The target is a PqqD family protein from the Bacillus cereus group: MIIRQNDMVSSTIHDEEVVLLDMSKEIYYGLEGATMLLWNELSDGPVDTIKILEKWKSKYDHSEEEVEHIFSQSLHELTSRDLVVIDT

The starting antibody Fv, with its heavy (H:) and light (L:) chains each numbered sequentially: VH: EVQLVQSGAEVKKPGSSVKVSCKASGGSFSSYIISWVRQAPGQGLEWMGGYVPGLDTPNYAQKFQGRVTITADESTSTAYMELSSLRSEDTAVYYCARLEFHPTSTKFPLALYILYWGQGTLVTVSS VL: DIQMTQSPSSLSASVGDRVTITCRASQSIETAVNWYQQKPGKAPKLLIYDASSLQSGVPSRFSGSGSGTDFTLTISSLQPEDFATYYCQQSLTIRITFGQGTKLEIK

All structures and binding outcomes here are predictions from a model, not measurements.

What happens with H:F108R and L:R95N? H:Phe108 lies against the target's Tyr29, Leu31, Glu77, Arg81 and Leu83 (target residues carry no prefix), and L:Arg95 forms a salt bridge with Glu26.

The variant underperforms the start in silico and is dropped. It has no reliable pose, though a positive charge may be unwelcome beside Arg81 and the leucines.

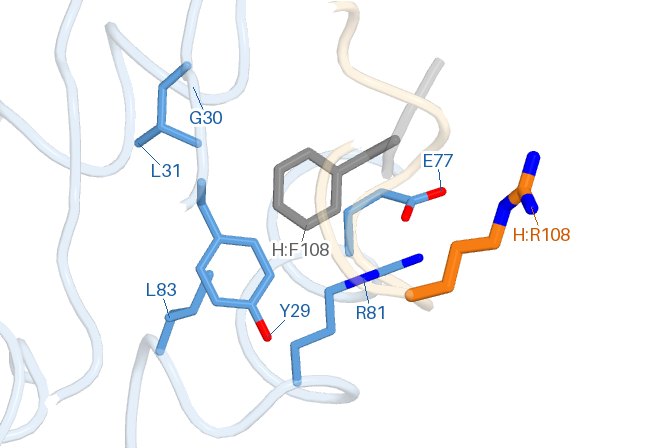
H:F108R overlaid on the earlier pose near Leu31 and Arg81, with the old side chain gray, the new one orange and target residues blue. Each close-up shows one of several predicted models, with close polar atoms joined by dashes; the discussion ignores those that don't recur across predictions.

How do H:I33L, H:F101W and H:T104R fare? H:Ile33 touches Val19 and Tyr28, H:Phe101 rests on Tyr28, Tyr29 and Gly30, and H:Thr104 has no lasting contact.

Computed binding goes down, and the start remains the running best. The model cannot place this variant with confidence, so no contacts explain the loss.

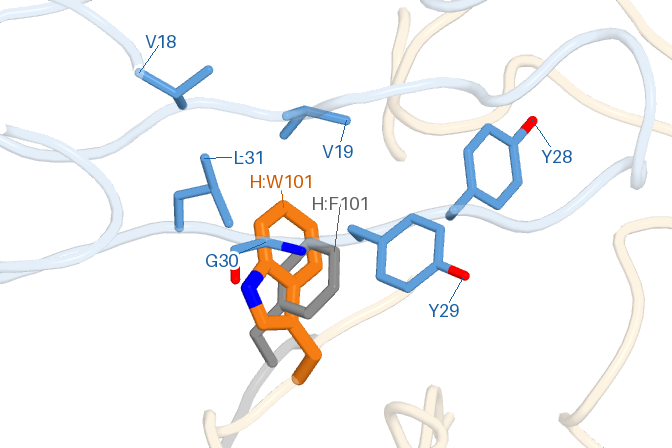
H:F101W overlaid on the earlier pose near Val19, Tyr28 and Gly30.

What about H:F101N with H:L110R, where the original residues both touch Gly30?

This pair scores below the start, with no dependable pose. Polar and charged groups may be poor substitutes for hydrophobic ones against this target strand.

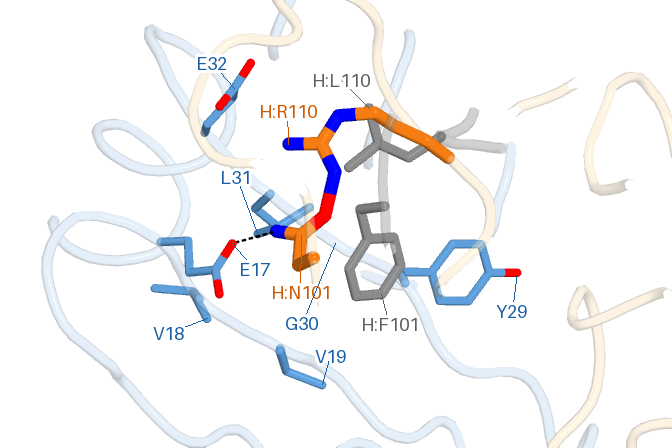
H:F101N and H:L110R near Val19, Tyr29 and Gly30.

What does L:I94R do? In CDR-L3, L:Ile94 contacts Leu21, Glu26, Ile27 and Tyr28, with a backbone hydrogen bond to Glu26.

Predicted binding is improved, making this the running best. Arginine keeps the backbone bond and the packing against Leu21 and Tyr28, and adds a salt bridge to Glu26. Its long stem and charged tip probably suit this hydrophobic patch with an acidic edge.

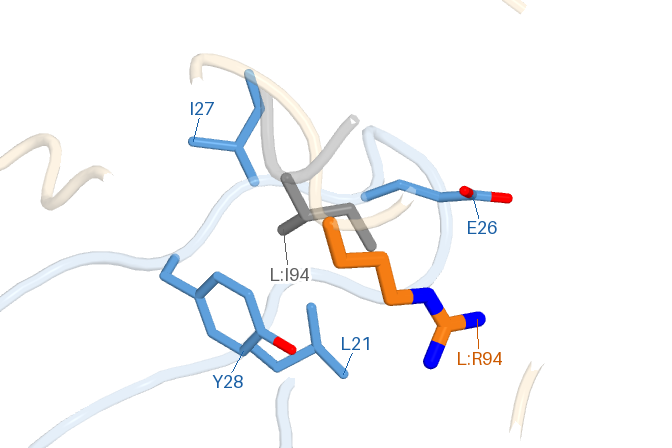
L:I94R among Leu21, Glu26, Ile27 and Tyr28.

And H:F108L? In CDR-H3, H:Phe108 now meets Leu31, Thr35, Glu77 and Arg81, and its backbone bonds to Gly30.

Predicted binding is essentially unchanged, and the mutation is not kept. Leucine preserves these contacts except for Thr35, suggesting that the aromatic ring is dispensable.

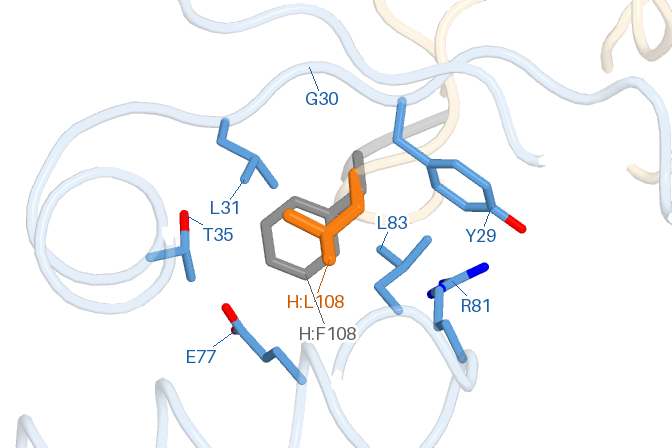
H:F108L near Leu31, Thr35, Glu77 and Arg81.

What comes of H:V52W, H:F101M and H:L110W? All three old residues touch Tyr28. H:Phe101 also meets His14 and Val19, while H:Leu110 covers Val19, Tyr29 and Gly30.

The variant scores below the running best. H:Trp52 reaches more of the target, but H:Met101 loses Val19, and H:Trp110 stops packing against Tyr28 while keeping its backbone bond there. Two tryptophans may be too bulky together.

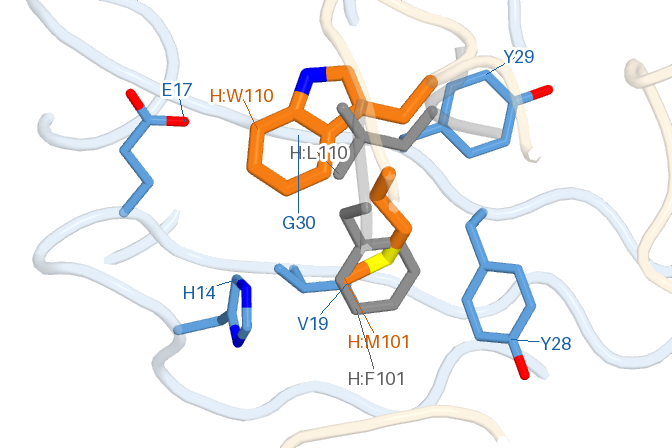
H:L110W and H:F101M near His14, Val19 and Tyr28.

What if H:S31T accompanies H:F108N? The backbone of H:Ser31 bonds to His14, and H:Phe108 sits between Leu31 and the helix bearing Glu77 and Arg81.

Computed binding holds about level, and the running best stands. The pose shifts, and H:Asn108 only grazes Arg81. H:Thr31 meets Thr12, His14 and Val19 and hydrogen-bonds to Glu17, perhaps offsetting that loss.

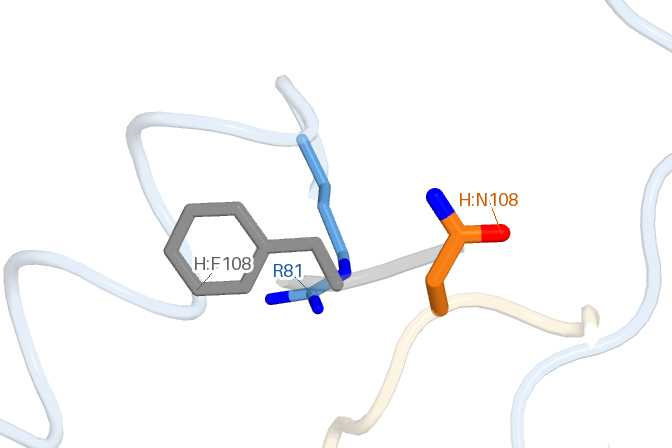
H:F108N beside Arg81, with the old binder overlaid on the new pose.

How about H:D56M and L:L92V? H:Asp56 touches Leu21 and hydrogen-bonds to Tyr28, while L:Leu92 leans on Ile27.

Predicted binding is reduced. In a shifted pose, H:Met56 finds no stable partner and the shorter L:Val92 hardly reaches Ile27. Either loss could contribute.

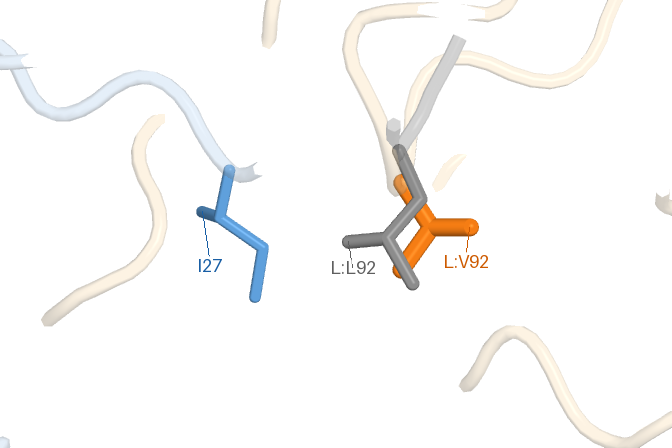
L:L92V beside Ile27.

What follows from H:F108Y and H:L110I? H:Phe108 lies against Leu31 and bonds to the Gly30 backbone, while H:Leu110 covers Val19 and Tyr28 through Gly30 and bonds to the Tyr28 backbone.

The pair underperforms in silico. Both backbone bonds vanish, leaving H:Tyr108 on Tyr29 and Arg81, and H:Ile110 on Tyr29 and Gly30. The added hydroxyl, or isoleucine's branch near the backbone, may keep the loop from pairing with the strand.

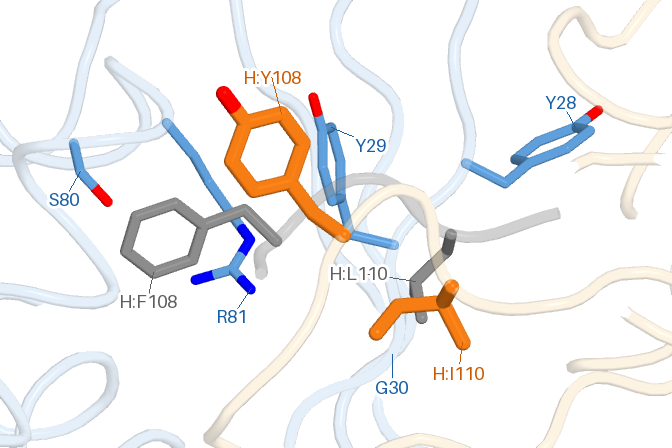
H:F108Y and H:L110I near Tyr28, Gly30 and Arg81, with the old binder overlaid on the new pose.

What do H:L55Q and H:K107H bring? In CDR-H2, H:Leu55 spans Ser10 through Thr12, Val19 through Leu21, and Tyr28. H:Lys107 forms a salt bridge with Glu77.

Computed binding goes down, and no trustworthy pose emerges. Burying a polar amide in leucine's place may be costly, though the two mutations cannot be separated.

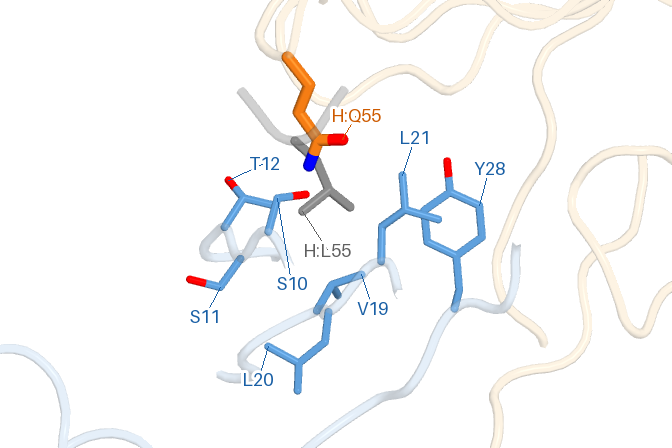
H:L55Q near Thr12, Val19 and Leu21.

Where do H:V52F and L:L92Y lead, given that H:Val52 touches Tyr28 and L:Leu92 touches Ile27?

The variant outperforms the running best in silico and replaces it. Both contacts persist, and H:Phe52 adds Val19. The rings may cover the strand surface more fully, but neither can be credited alone.

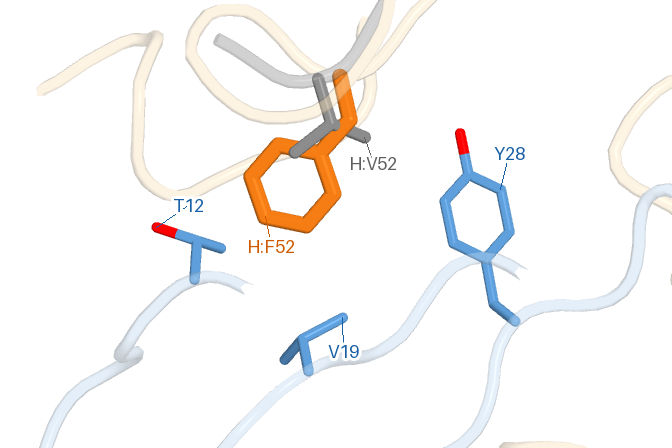
H:V52F near Thr12, Val19 and Tyr28.

What if H:F108L comes with H:P109L? H:Phe108 now contacts Tyr29, Leu31, Glu77 and Leu83, and H:Pro109 contacts Ile27.

Computed binding goes up, and both are carried forward. H:Leu108 bonds to the Gly30 backbone and nestles against Leu31, Thr35, Glu77 and Leu78, while H:Leu109 only brushes the target. Since H:F108L alone is neutral in an earlier background, removing proline may let the loop settle better.

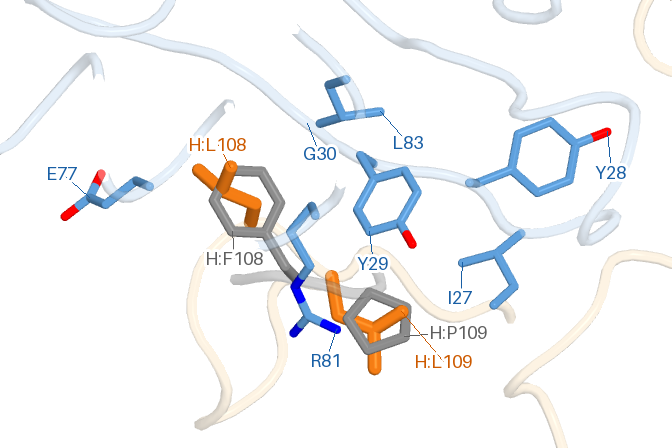
H:F108L and H:P109L near Ile27, Tyr29, Glu77 and Arg81.

How do H:L109I and L:R94K compare? H:Leu109 skims Ile27 through Tyr29 and Arg81, while L:Arg94 pairs with Glu26 and lies on Leu21 and Tyr28.

They score below the running best. H:Ile109 packs more firmly, and L:Lys94 retains the salt bridge but loses Leu21. Arginine's reach may therefore matter along with its charge.

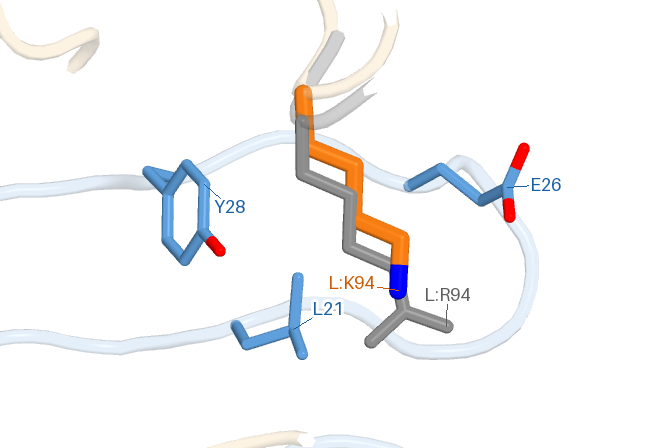
L:R94K near Leu21, Glu26 and Tyr28.

What does H:F52K do to a position whose ring rests on His14 and Tyr28?

Predicted binding is reduced. Lysine makes only glancing contact with Thr12 and Tyr28, so a flexible, charged chain seems unable to replace the ring's packing.

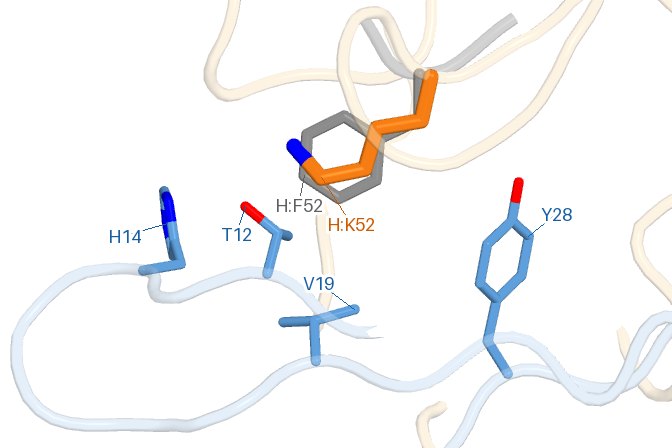
H:F52K near Thr12, His14 and Tyr28.

What about H:L108R, H:L110Q and H:L112D? These leucines cover Tyr28 through Leu31, and the first two make backbone bonds to that strand.

Computed binding goes down sharply. Both bonds disappear, H:Arg108 and H:Gln110 scarcely reach the target, and H:Asp112 has no lasting contact. The loop probably loses the hydrophobic face that holds it against the strand.

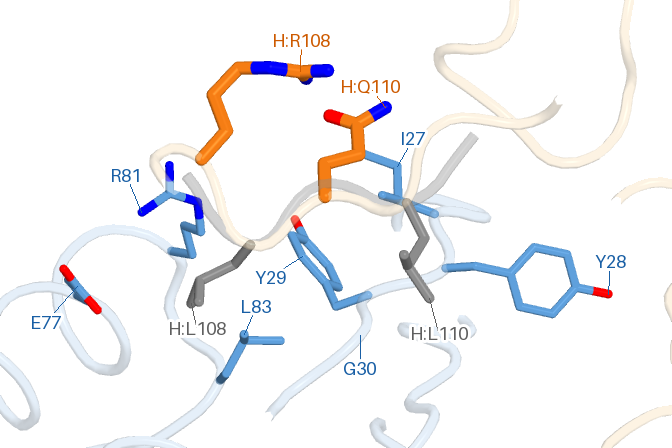
H:L108R and H:L110Q near Tyr28, Tyr29 and Arg81.

How do H:L55M and H:F101M fare? H:Leu55 now touches Ser10 through Thr12, Leu21 and Tyr28, and H:Phe101 touches Val19 and Tyr28.

The variant scores above the running best and takes its place. Both positions give up Tyr28, while H:Met55 gains Val19 and Leu20 and H:Met101 gains His14. Flexible, nonpolar methionine may follow this surface more closely, though each mutation's share is unknown.

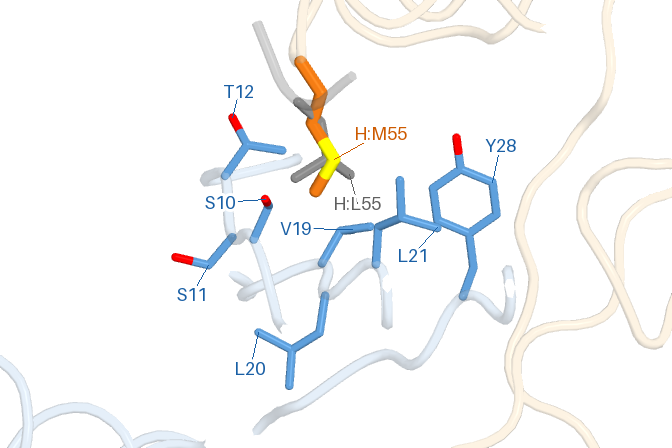
H:L55M near Thr12, Val19, Leu20 and Leu21.

And L:Y92M with L:R94Q? L:Tyr92 rests on Ile27, and L:Arg94 contacts Leu21, Glu26 and Tyr28.

This variant underperforms in silico. L:Met92 still touches Ile27, and L:Gln94 hydrogen-bonds to Glu26 and Tyr28. The lost salt bridge and Leu21 contact are plausible causes.

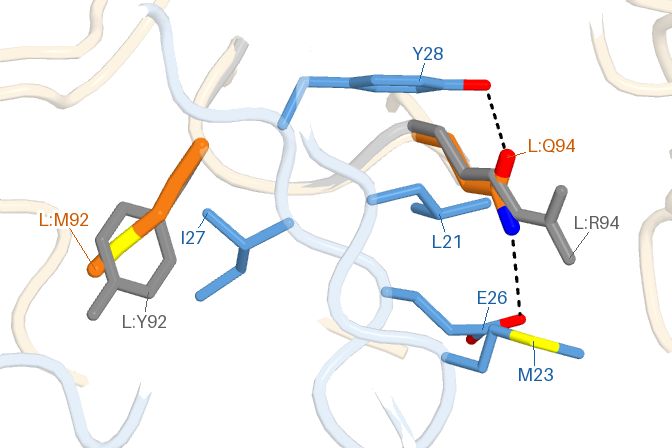
L:R94Q and L:Y92M near Leu21, Glu26 and Ile27.

What results from H:P58K, H:T106S and H:K107P? H:Pro58 has no stable contact, H:Thr106 grazes Arg81, and H:Lys107 has a salt bridge to Glu77 and a backbone bond to Arg81.

Predicted binding is improved, and all three are kept. H:Lys58 and H:Ser106 add no contacts, and H:Pro107 retains only the Arg81 bond. The contacts do not explain the gain, though proline may stiffen the loop in a useful shape.

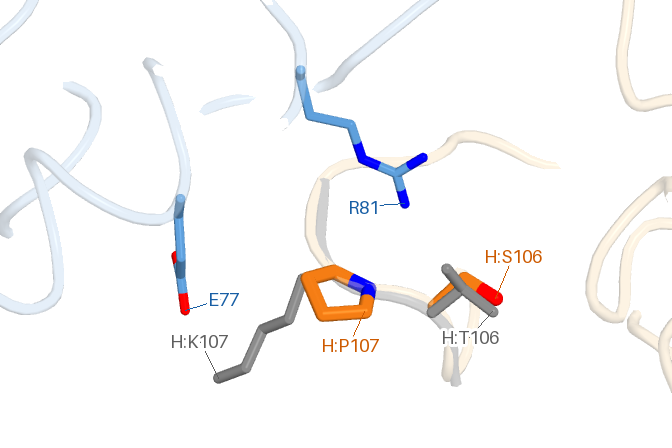
H:K107P and H:T106S near Glu77 and Arg81.

Which design is best overall? It is this last variant, which carries H:V52F, H:L55M, H:P58K, H:F101M, H:T106S, H:K107P, H:F108L, H:P109L, L:L92Y and L:I94R. It scores far above the start in predicted binding, with a confidently modelled interface.

Its sequence is: VH: EVQLVQSGAEVKKPGSSVKVSCKASGGSFSSYIISWVRQAPGQGLEWMGGYFPGMDTKNYAQKFQGRVTITADESTSTAYMELSSLRSEDTAVYYCARLEMHPTSSPLLLALYILYWGQGTLVTVSS VL: DIQMTQSPSSLSASVGDRVTITCRASQSIETAVNWYQQKPGKAPKLLIYDASSLQSGVPSRFSGSGSGTDFTLTISSLQPEDFATYYCQQSYTRRITFGQGTKLEIK

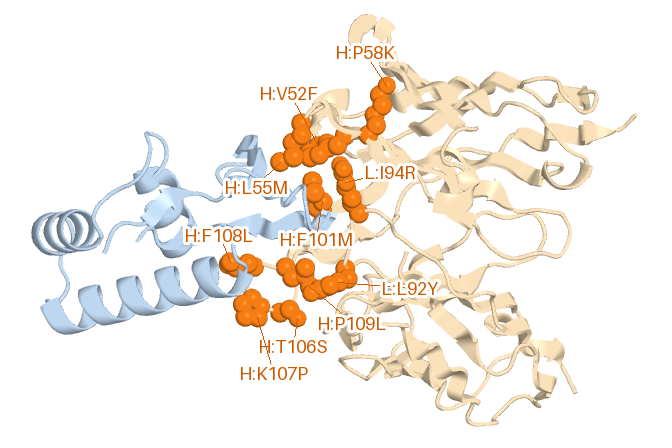
The final complex, with the target pale blue, the binder pale orange and side chains that differ from the start as orange spheres.

What does this target want from a binder?

The predictions favor hydrophobic coverage of the strand surface around Val19, Leu21 and Tyr28, supplied by H:Ile33, H:Phe52, H:Met55, H:Met101 and H:Leu112, with L:Tyr92 on Ile27. They favor leucines at H:108 and H:110, which pack against the target while their backbones bond to Gly30 and Tyr28. Charge fits at the edges: L:Glu30 pairs with Arg81, and L:Arg94, the only gain traced to a single mutation, pairs with Glu26 while covering Leu21. The salt bridge from H:107 to Glu77 appears dispensable.

The predictions argue against lysine at H:52. Less certainly, because these mutations come in combinations, they also disfavor glutamine at H:55, asparagine or tryptophan at H:101, arginine at H:108, and replacing H:Leu110 or L:Arg94. Above all, they disfavor turning the CDR-H3 leucines at H:108, H:110 and H:112 into polar or charged residues together.